Interviewer: The starting design is a nanobody against a cyclic nucleotide-binding domain-containing protein from Gammaproteobacteria.

The target: NIIKTKKPIQKVQTLFKAGHELKSLYAILSGTIKSYTITEQGDEQITGFHLAGDLVGFDAIGTGLHPSFAQALETSMVCEIPFETLDDLSGKMPNMRKQ

The nanobody: QVQLVESGGGSVQAGGSLRLSCAASGYTGRLLATAWFRQAPGKGDERVAVIEASTGYTNYADSVKGRFTISQDNAKNTVYLQMNSLKPEDTALYYCASLFMGPSGVAELNWGQGTQVTVSS

Predicted structure:
Amino acid sequence: NIIKTKKPIQKVQTLFKAGHELKSLYAILSGTIKSYTITEQGDEQITGFHLAGDLVGFDAIGTGLHPSFAQALETSMVCEIPFETLDDLSGKMPNMRKQ
Amino acid sequence: QVQLVESGGGSVQAGGSLRLSCAASGYTGRLLATAWFRQAPGKGDERVAVIEASTGYTNYADSVKGRFTISQDNAKNTVYLQMNSLKPEDTALYYCASLFMGPSGVAELNWGQGTQVTVSS
């Protein structure tokens, strides 16, 4: 069992940026998160809208790099789930099984 | 409390197949994601497959790509691992871990005790 940190995210704040390393996954508690890419011409291309109950950032798990930006469209509350902690838990499972 | 129970393990000859199940009970929140891990004797844990519940996105370890398939049945709160073309090196304790969003808005990671898979040549 992991205790997760709740964070308020203000309108227009980003959770992560395209090309940046996967550090955390985010579960949305309230509000709305936009995911998007930026074209060579500098235009945003929306790839999705995410609402309460959605997990954001999971599509980076295969490469380790976020393919898109994630930005709050309104004041939002998220649960940040550090990916390093998820990886560490896999390494800690033998100790828990010995119990 | 959430309980995850794995089933479907056993002994099989190389080249055979098994289907593992990871059934969740005792939780009123939303399933976000599930991963299957394995622990072979003398080795660290390996994350073999993951699935995101809302999108169906999957990712596999290179060691199992093309042979293992993760899937879900959300009506049963169950995630499956179909293991085909099994090799002796797939012998391990297989266990699942699931990430849930609870009614209080706190995400929790839970895992089961595991099911043994033994592949003989």
């Amino acid at each position: 069992n992991i205790i997760k940190t709740k964070k308020p995210i203000q309108k227009v704040q980003t959770l992560f940026k395209a090309g940046h390393e996967l550090k955390s996954l985010y579960a949305i508690l309230s509000g709305t998160i936009k995911s998007y890419t930026i074209t060579e011409q500098g235009d945003e291309q929306i790839t999705g809208f995410h609402l309460a109950g959605d997990l954001v950032g999971f599509d980076a798990i295969g490469t380790g790099l976020h393919p898109s930006f994630a930005q709050a469209l309104e004041t939002s509350m998220v649960c940040e789930i550090p990916f390093e902690t998820l990886d560490d838990l896999s390494g800690k499972m033998p100790n828990m099984r010995k119990q | 409390q959430v309980q995850l129970v794995e089933s479907g393990g056993g002994s099989v000859q190389a080249g055979g197949s098994l289907r593992l199940s990871c059934a969740a009970s005792g939780y009123t929140g939303r399933l976000l994601a599930t991963a299957w891990f394995r622990q072979a004797p003398g080795k660290g844990d390996e994350r073999v497959a993951v699935i995101e519940a809302s999108t169906g996105y999957t990712n596999y370890a290179d060691s199992v790509k093309g042979r293992f398939t993760i899937s879900q049945d959300n009506a049963k709160n169950t995630v499956y691992l179909q293991m085909n073309s099994l090799k002796p090196e797939d012998t391990a304790l297989y266990y699942c871990a699931s990430l849930f969003m609870g009614p209080s808005g706190v995400a929790e990671l839970n895992w089961g005790q595991g099911t043994q898979v033994t592949v003989s040549s």

How does it sit?

Designer: Numbering each chain sequentially, CDR1 and CDR3 lie against the target's strands, around Leu29, Leu55 and Ile81. CDR2 covers the target's helical Phe58, while the framework meets another helical stretch, where the binder's Arg47 forms a salt bridge with Asp87. All structures and changes in binding here are computed, not measured.

Interviewer: The binder's Arg30, in CDR1, packs against the target's Gly53. Is R30W predicted to bind better, worse or the same?

Designer: Better, so it becomes the template, the design that later edits build on. Trp30 keeps that contact and adds the target's Leu29 and Ala52. A broad ring probably covers this nonpolar patch better than a flexible, charged chain.

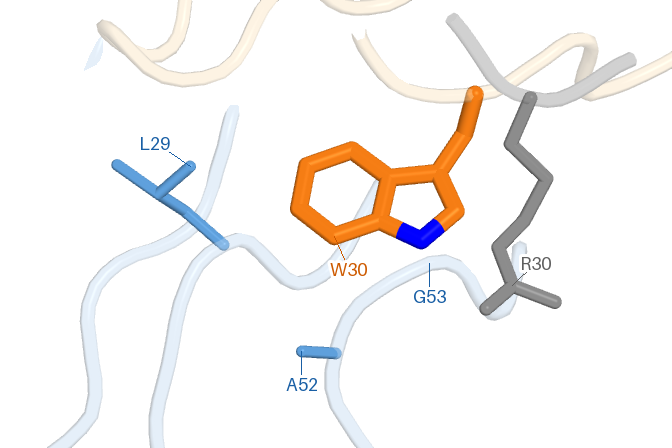
R30W beside the target's Leu29, Ala52 and Gly53, with the old side chain gray, the new one orange and target residues blue. Each close-up shows one of several predicted models, with close polar atoms joined by dashes; only those that persist from model to model count as bonds in the text.

Interviewer: Ala107, in CDR3, touches the target's Ile81 and makes a backbone hydrogen bond with Ile3. Does A107H do anything to predicted binding?

Designer: Yes, it weakens it greatly, and no reliable pose emerges. The histidine ring may be too bulky or polar for this hydrophobic spot.

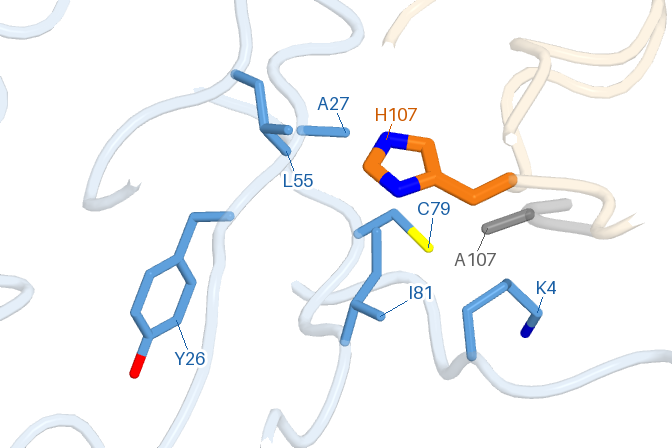
A107H laid onto the template's pose, with the target's Lys4, Tyr26, Ala27, Leu55, Cys79 and Ile81.

Interviewer: Gly105, also in CDR3, grazes the target's Lys4, Lys6, Leu29 and Cys79. Does G105S help in the prediction, or is it a liability?

Designer: It's a severe liability, leaving the binder's placement uncertain. Glycine allows backbone angles that other residues resist, and the loop may depend on that.

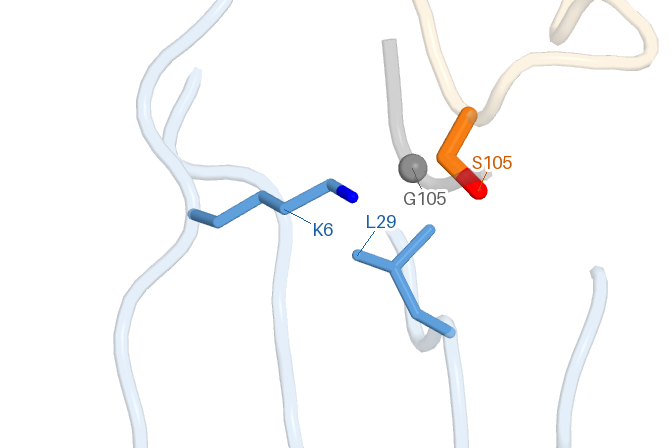
G105S near the target's Lys6 and Leu29.

Interviewer: Back to Ala107, resting on the target's Ile81. How does A107V compare with the template?

Designer: It's predicted to bind better, and is carried forward. Val107 retains the backbone bond and packs against the target's Ile3, Cys79 and Ile81, while the binder's Met101 also reaches Cys79. Valine seems to fill a small hydrophobic hollow that cannot take histidine.

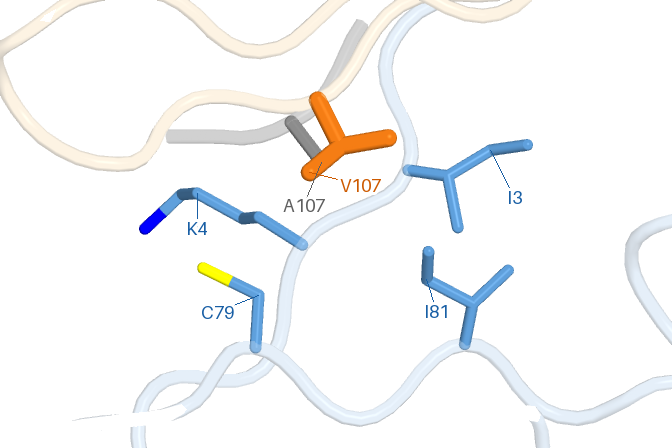
A107V among the target's Ile3, Lys4, Cys79 and Ile81.

Interviewer: Does G105L, at the glycine skimming the target's Leu29, change anything?

Designer: Yes, it weakens predicted binding. Leu105 packs on Leu29, but the pose shifts. Some contacts form elsewhere, while the binder's Trp30, Glu52 and Ser54 lose the target's Ala52, Leu55 and Asp54, respectively. A side chain here probably disturbs how the loop sits.

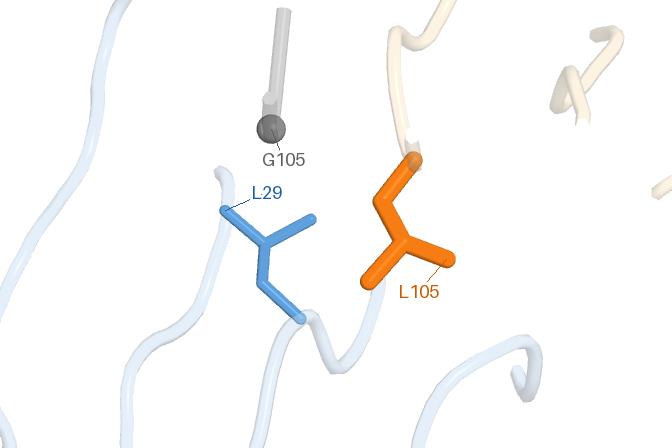
G105L by the target's Leu29, with the old binder laid onto the new pose.

Interviewer: The template's Trp30 now lies over the target's Ala52 and Gly53. Is W30S a gain or a liability?

Designer: A predicted liability. Ser30 holds only Gly53, and despite some new contacts elsewhere, the binder's Met101 loses the target's Cys79. That supports the idea that this patch rewards broad nonpolar cover.

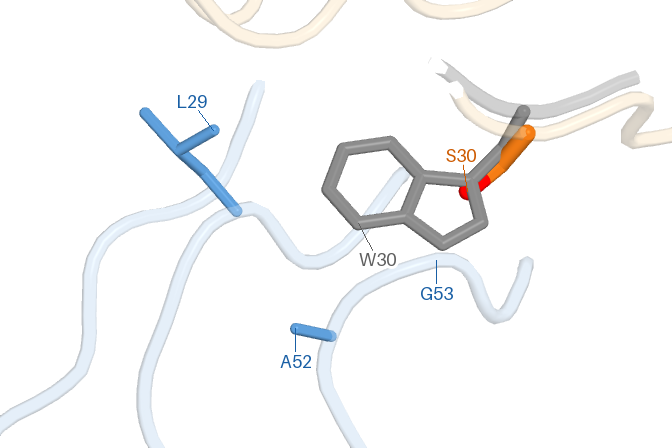
W30S with the target's Leu29, Ala52 and Gly53.

Interviewer: Leu99, in CDR3, packs against the target's Leu86. Is L99I better, worse or the same?

Designer: About the same in the prediction, so leucine stays. Ile99 still meets Leu86, which suggests that either shape supplies the hydrophobic bulk.

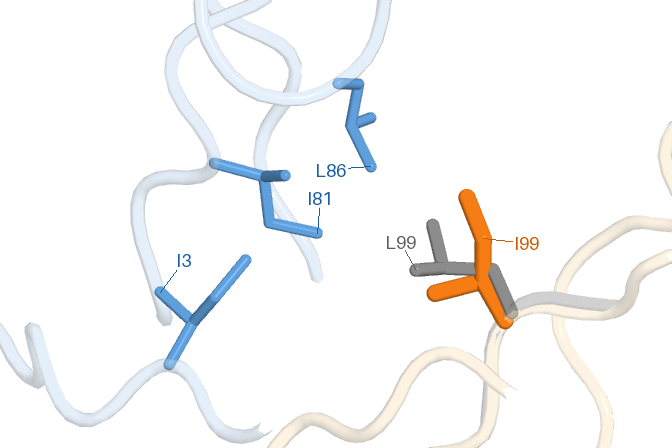
L99I with the target's Ile3, Ile81 and Leu86.

Interviewer: Gly105 also passes close to the target's Lys4 and Lys6. Does G105D have any effect?

Designer: Yes, modelled binding weakens. Asp105 touches the target's Leu29 without forming a salt bridge to either lysine, and the binder's Trp30, Ser54 and Met101 each lose a contact. Small, greasy and charged replacements all fall short, pointing to a need for glycine itself, though the contacts don't explain why serine fares worst.

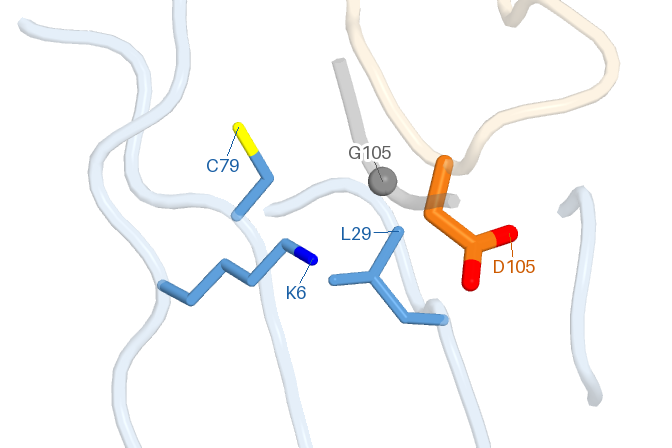
G105D near the target's Lys6, Leu29 and Cys79.

Interviewer: Ala33, in CDR1, sits against the target's Phe58. Does A33W improve things or cost something?

Designer: It costs a great deal of predicted binding. Trp33 keeps Phe58 and even reaches the target's Leu86, so the contacts alone don't account for it. The ring may be too large to fit between those helices without strain.

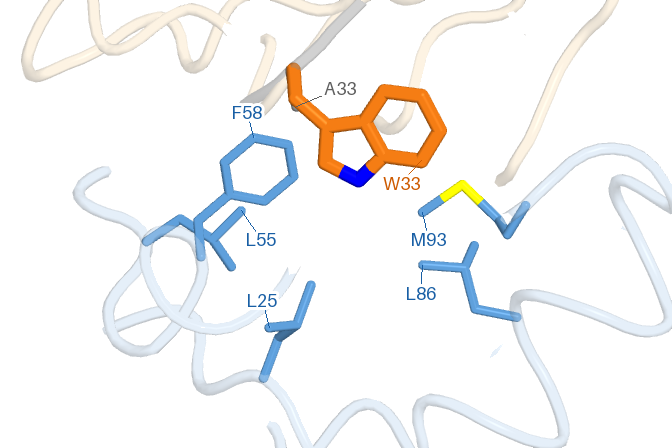
A33W among the target's Leu25, Leu55, Phe58, Leu86 and Met93.

Interviewer: Tyr57, in CDR2, touches the target's Phe58 and Asp59, and the binder's Leu99 touches Leu86. Where does Y57T+L99N stand against the template?

Designer: It's predicted to be far worse, with no dependable pose. Burying a polar amide where leucine and isoleucine both fit is a plausible cause, but the trial cannot separate the two edits.

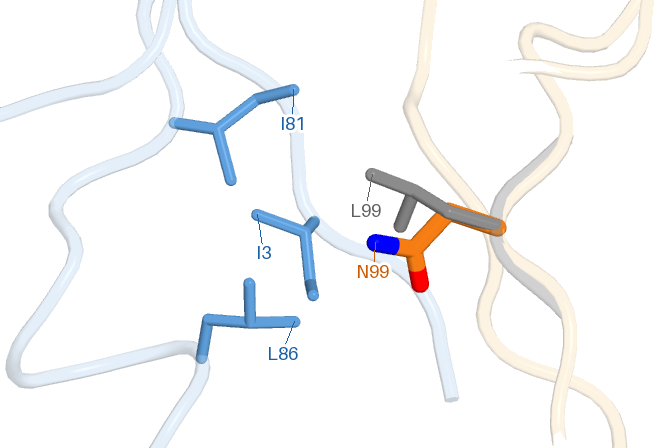
L99N laid onto the template's pose, with the target's Ile3, Ile81 and Leu86.

Interviewer: Leu32, in CDR1, packs on the target's Leu55. Does L32A matter?

Designer: Yes, predicted binding drops sharply. Ala32 hardly reaches Leu55, and the binder's Trp30, Ser54 and Met101 lose the target's Ala52, Asp54 and Leu29, respectively. Leucine's reach probably helps seat its neighbors on these strands.

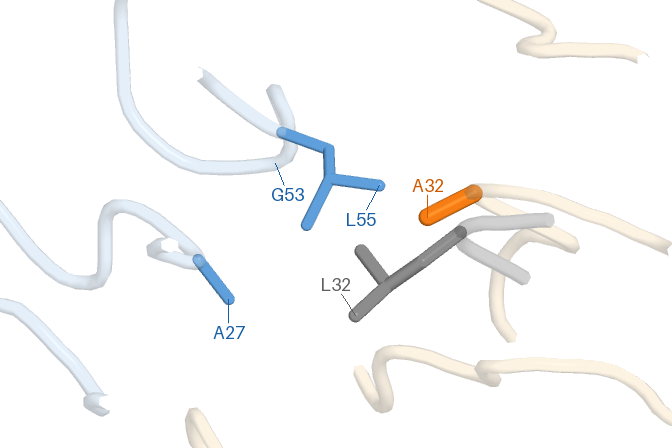
L32A with the target's Ala27, Gly53 and Leu55.

Interviewer: In CDR2, Glu52 contacts the target's Leu55 and Phe58, and Tyr57 its Phe58 and Asp59. Is E52N+Y57S helpful or a liability?

Designer: It improves predicted binding, and both edits enter the template. Asn52 hydrogen bonds to the backbone of the target's Leu55, and both new residues touch Phe58, although Ser57 gives up Asp59 and the binder's Ala33 loses Phe58. Trading a charge near hydrophobic residues for a hydrogen-bonding amide could explain the gain, but neither edit is tested alone.

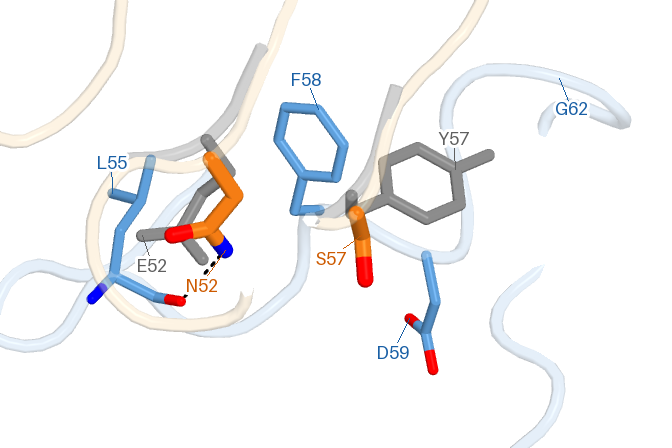
E52N+Y57S with the target's Leu55, Phe58, Asp59 and Gly62.

Interviewer: Ser54, in CDR2, rests on the target's Asp54, and Glu108, in CDR3, brushes its Ile2. Is S54Y+E108W better, worse or level?

Designer: Far worse in the prediction, with no trustworthy placement. Either large ring might crowd the interface, and the blame cannot be assigned to one.

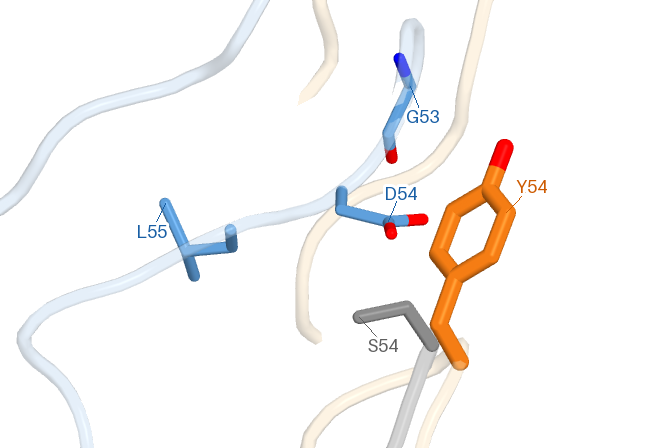
S54Y laid onto the template's pose, with the target's Gly53, Asp54 and Leu55.

Interviewer: Gly102, in CDR3, has only a glancing contact with the target's Leu29. Does G102F do anything?

Designer: Not really. It's predicted to be neutral and isn't kept. Phe102 also just skims Leu29, so the ring probably points toward solvent.

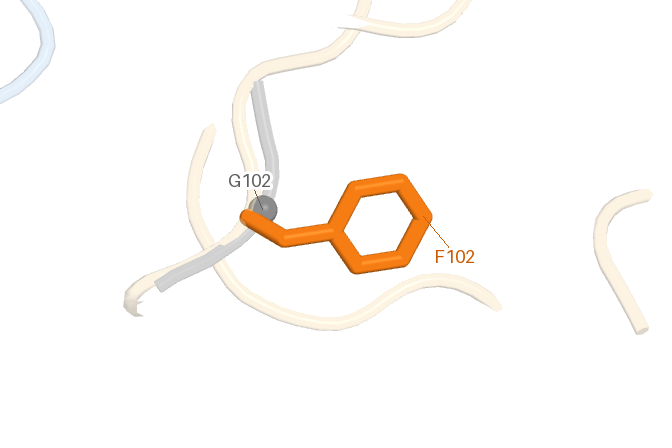
G102F, with no target residue close enough to be drawn.

Interviewer: Leu109, in CDR3, packs on the target's Ile2. Is L109V an improvement or a liability?

Designer: Neither, by the prediction, so the template stands. Val109 only lightly touches the target's Asn1, Leu86 and Leu89, suggesting that the Ile2 contact contributes little.

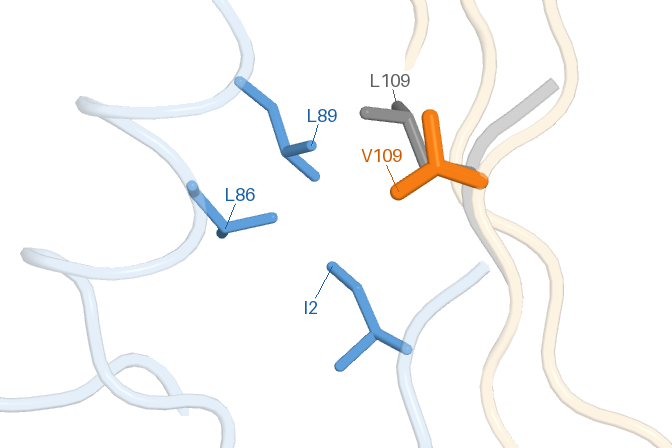
L109V with the target's Ile2, Leu86 and Leu89.

Interviewer: The binder's Leu32 now meets both Ala27 and Leu55 on the target. Does L32I come out ahead, behind or even?

Designer: Far behind in predicted binding. Ile32 keeps Leu55 but loses Ala27, while the binder's Trp30 and Val107 lose the target's Leu29 and Ile81, respectively. Isoleucine branches nearer the backbone, so, taken with the alanine result, this site seems to need leucine's shape as well as its hydrophobicity.

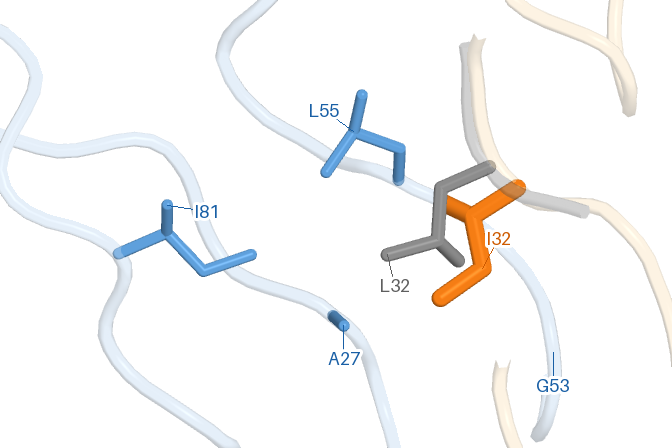
L32I with the target's Ala27, Gly53, Leu55 and Ile81.

Interviewer: Which design is best overall?

Designer: The one carrying R30W+E52N+Y57S+A107V. It is predicted to bind far better than the start, with moderate confidence in the modelled interface.

Its sequence: QVQLVESGGGSVQAGGSLRLSCAASGYTGWLLATAWFRQAPGKGDERVAVINASTGSTNYADSVKGRFTISQDNAKNTVYLQMNSLKPEDTALYYCASLFMGPSGVVELNWGQGTQVTVSS

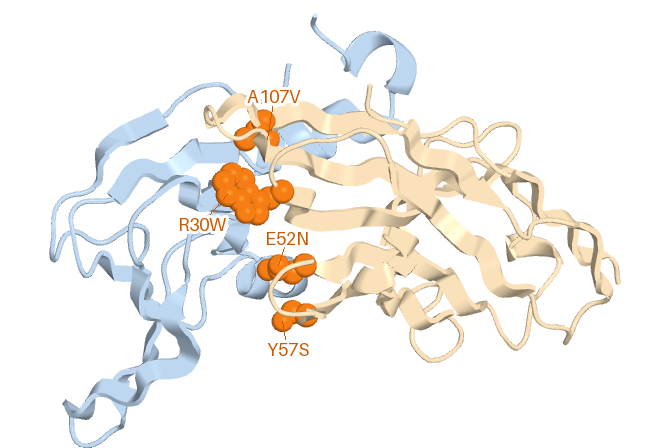
The whole final complex, with the target pale blue, the binder pale orange and the side chains that differ from the start as orange spheres.

Interviewer: What does this target want from a binder?

Designer: The predictions favor closely fitted hydrophobic cover on its strands. That means a broad ring at binder position 30 over the target's Leu29, Ala52 and Gly53, leucine at 32 against Ala27 and Leu55, and valine at 107 among Ile3, Cys79 and Ile81. Position 99 takes leucine or isoleucine against the target's Leu86.

Around the target's Phe58, they favor the binder's Asn52 and Ser57 as a pair, with a hydrogen bond to the Leu55 backbone. The framework's Arg47 salt bridge to the target's Asp87 persists, though no trial tests it.

They argue against replacing the binder's Gly105, shrinking or reshaping Leu32, and putting large rings at 33 or 107. The pairs Y57T+L99N and S54Y+E108W are also disfavored, while positions 102 and 109 tolerate the edits tried without any predicted gain.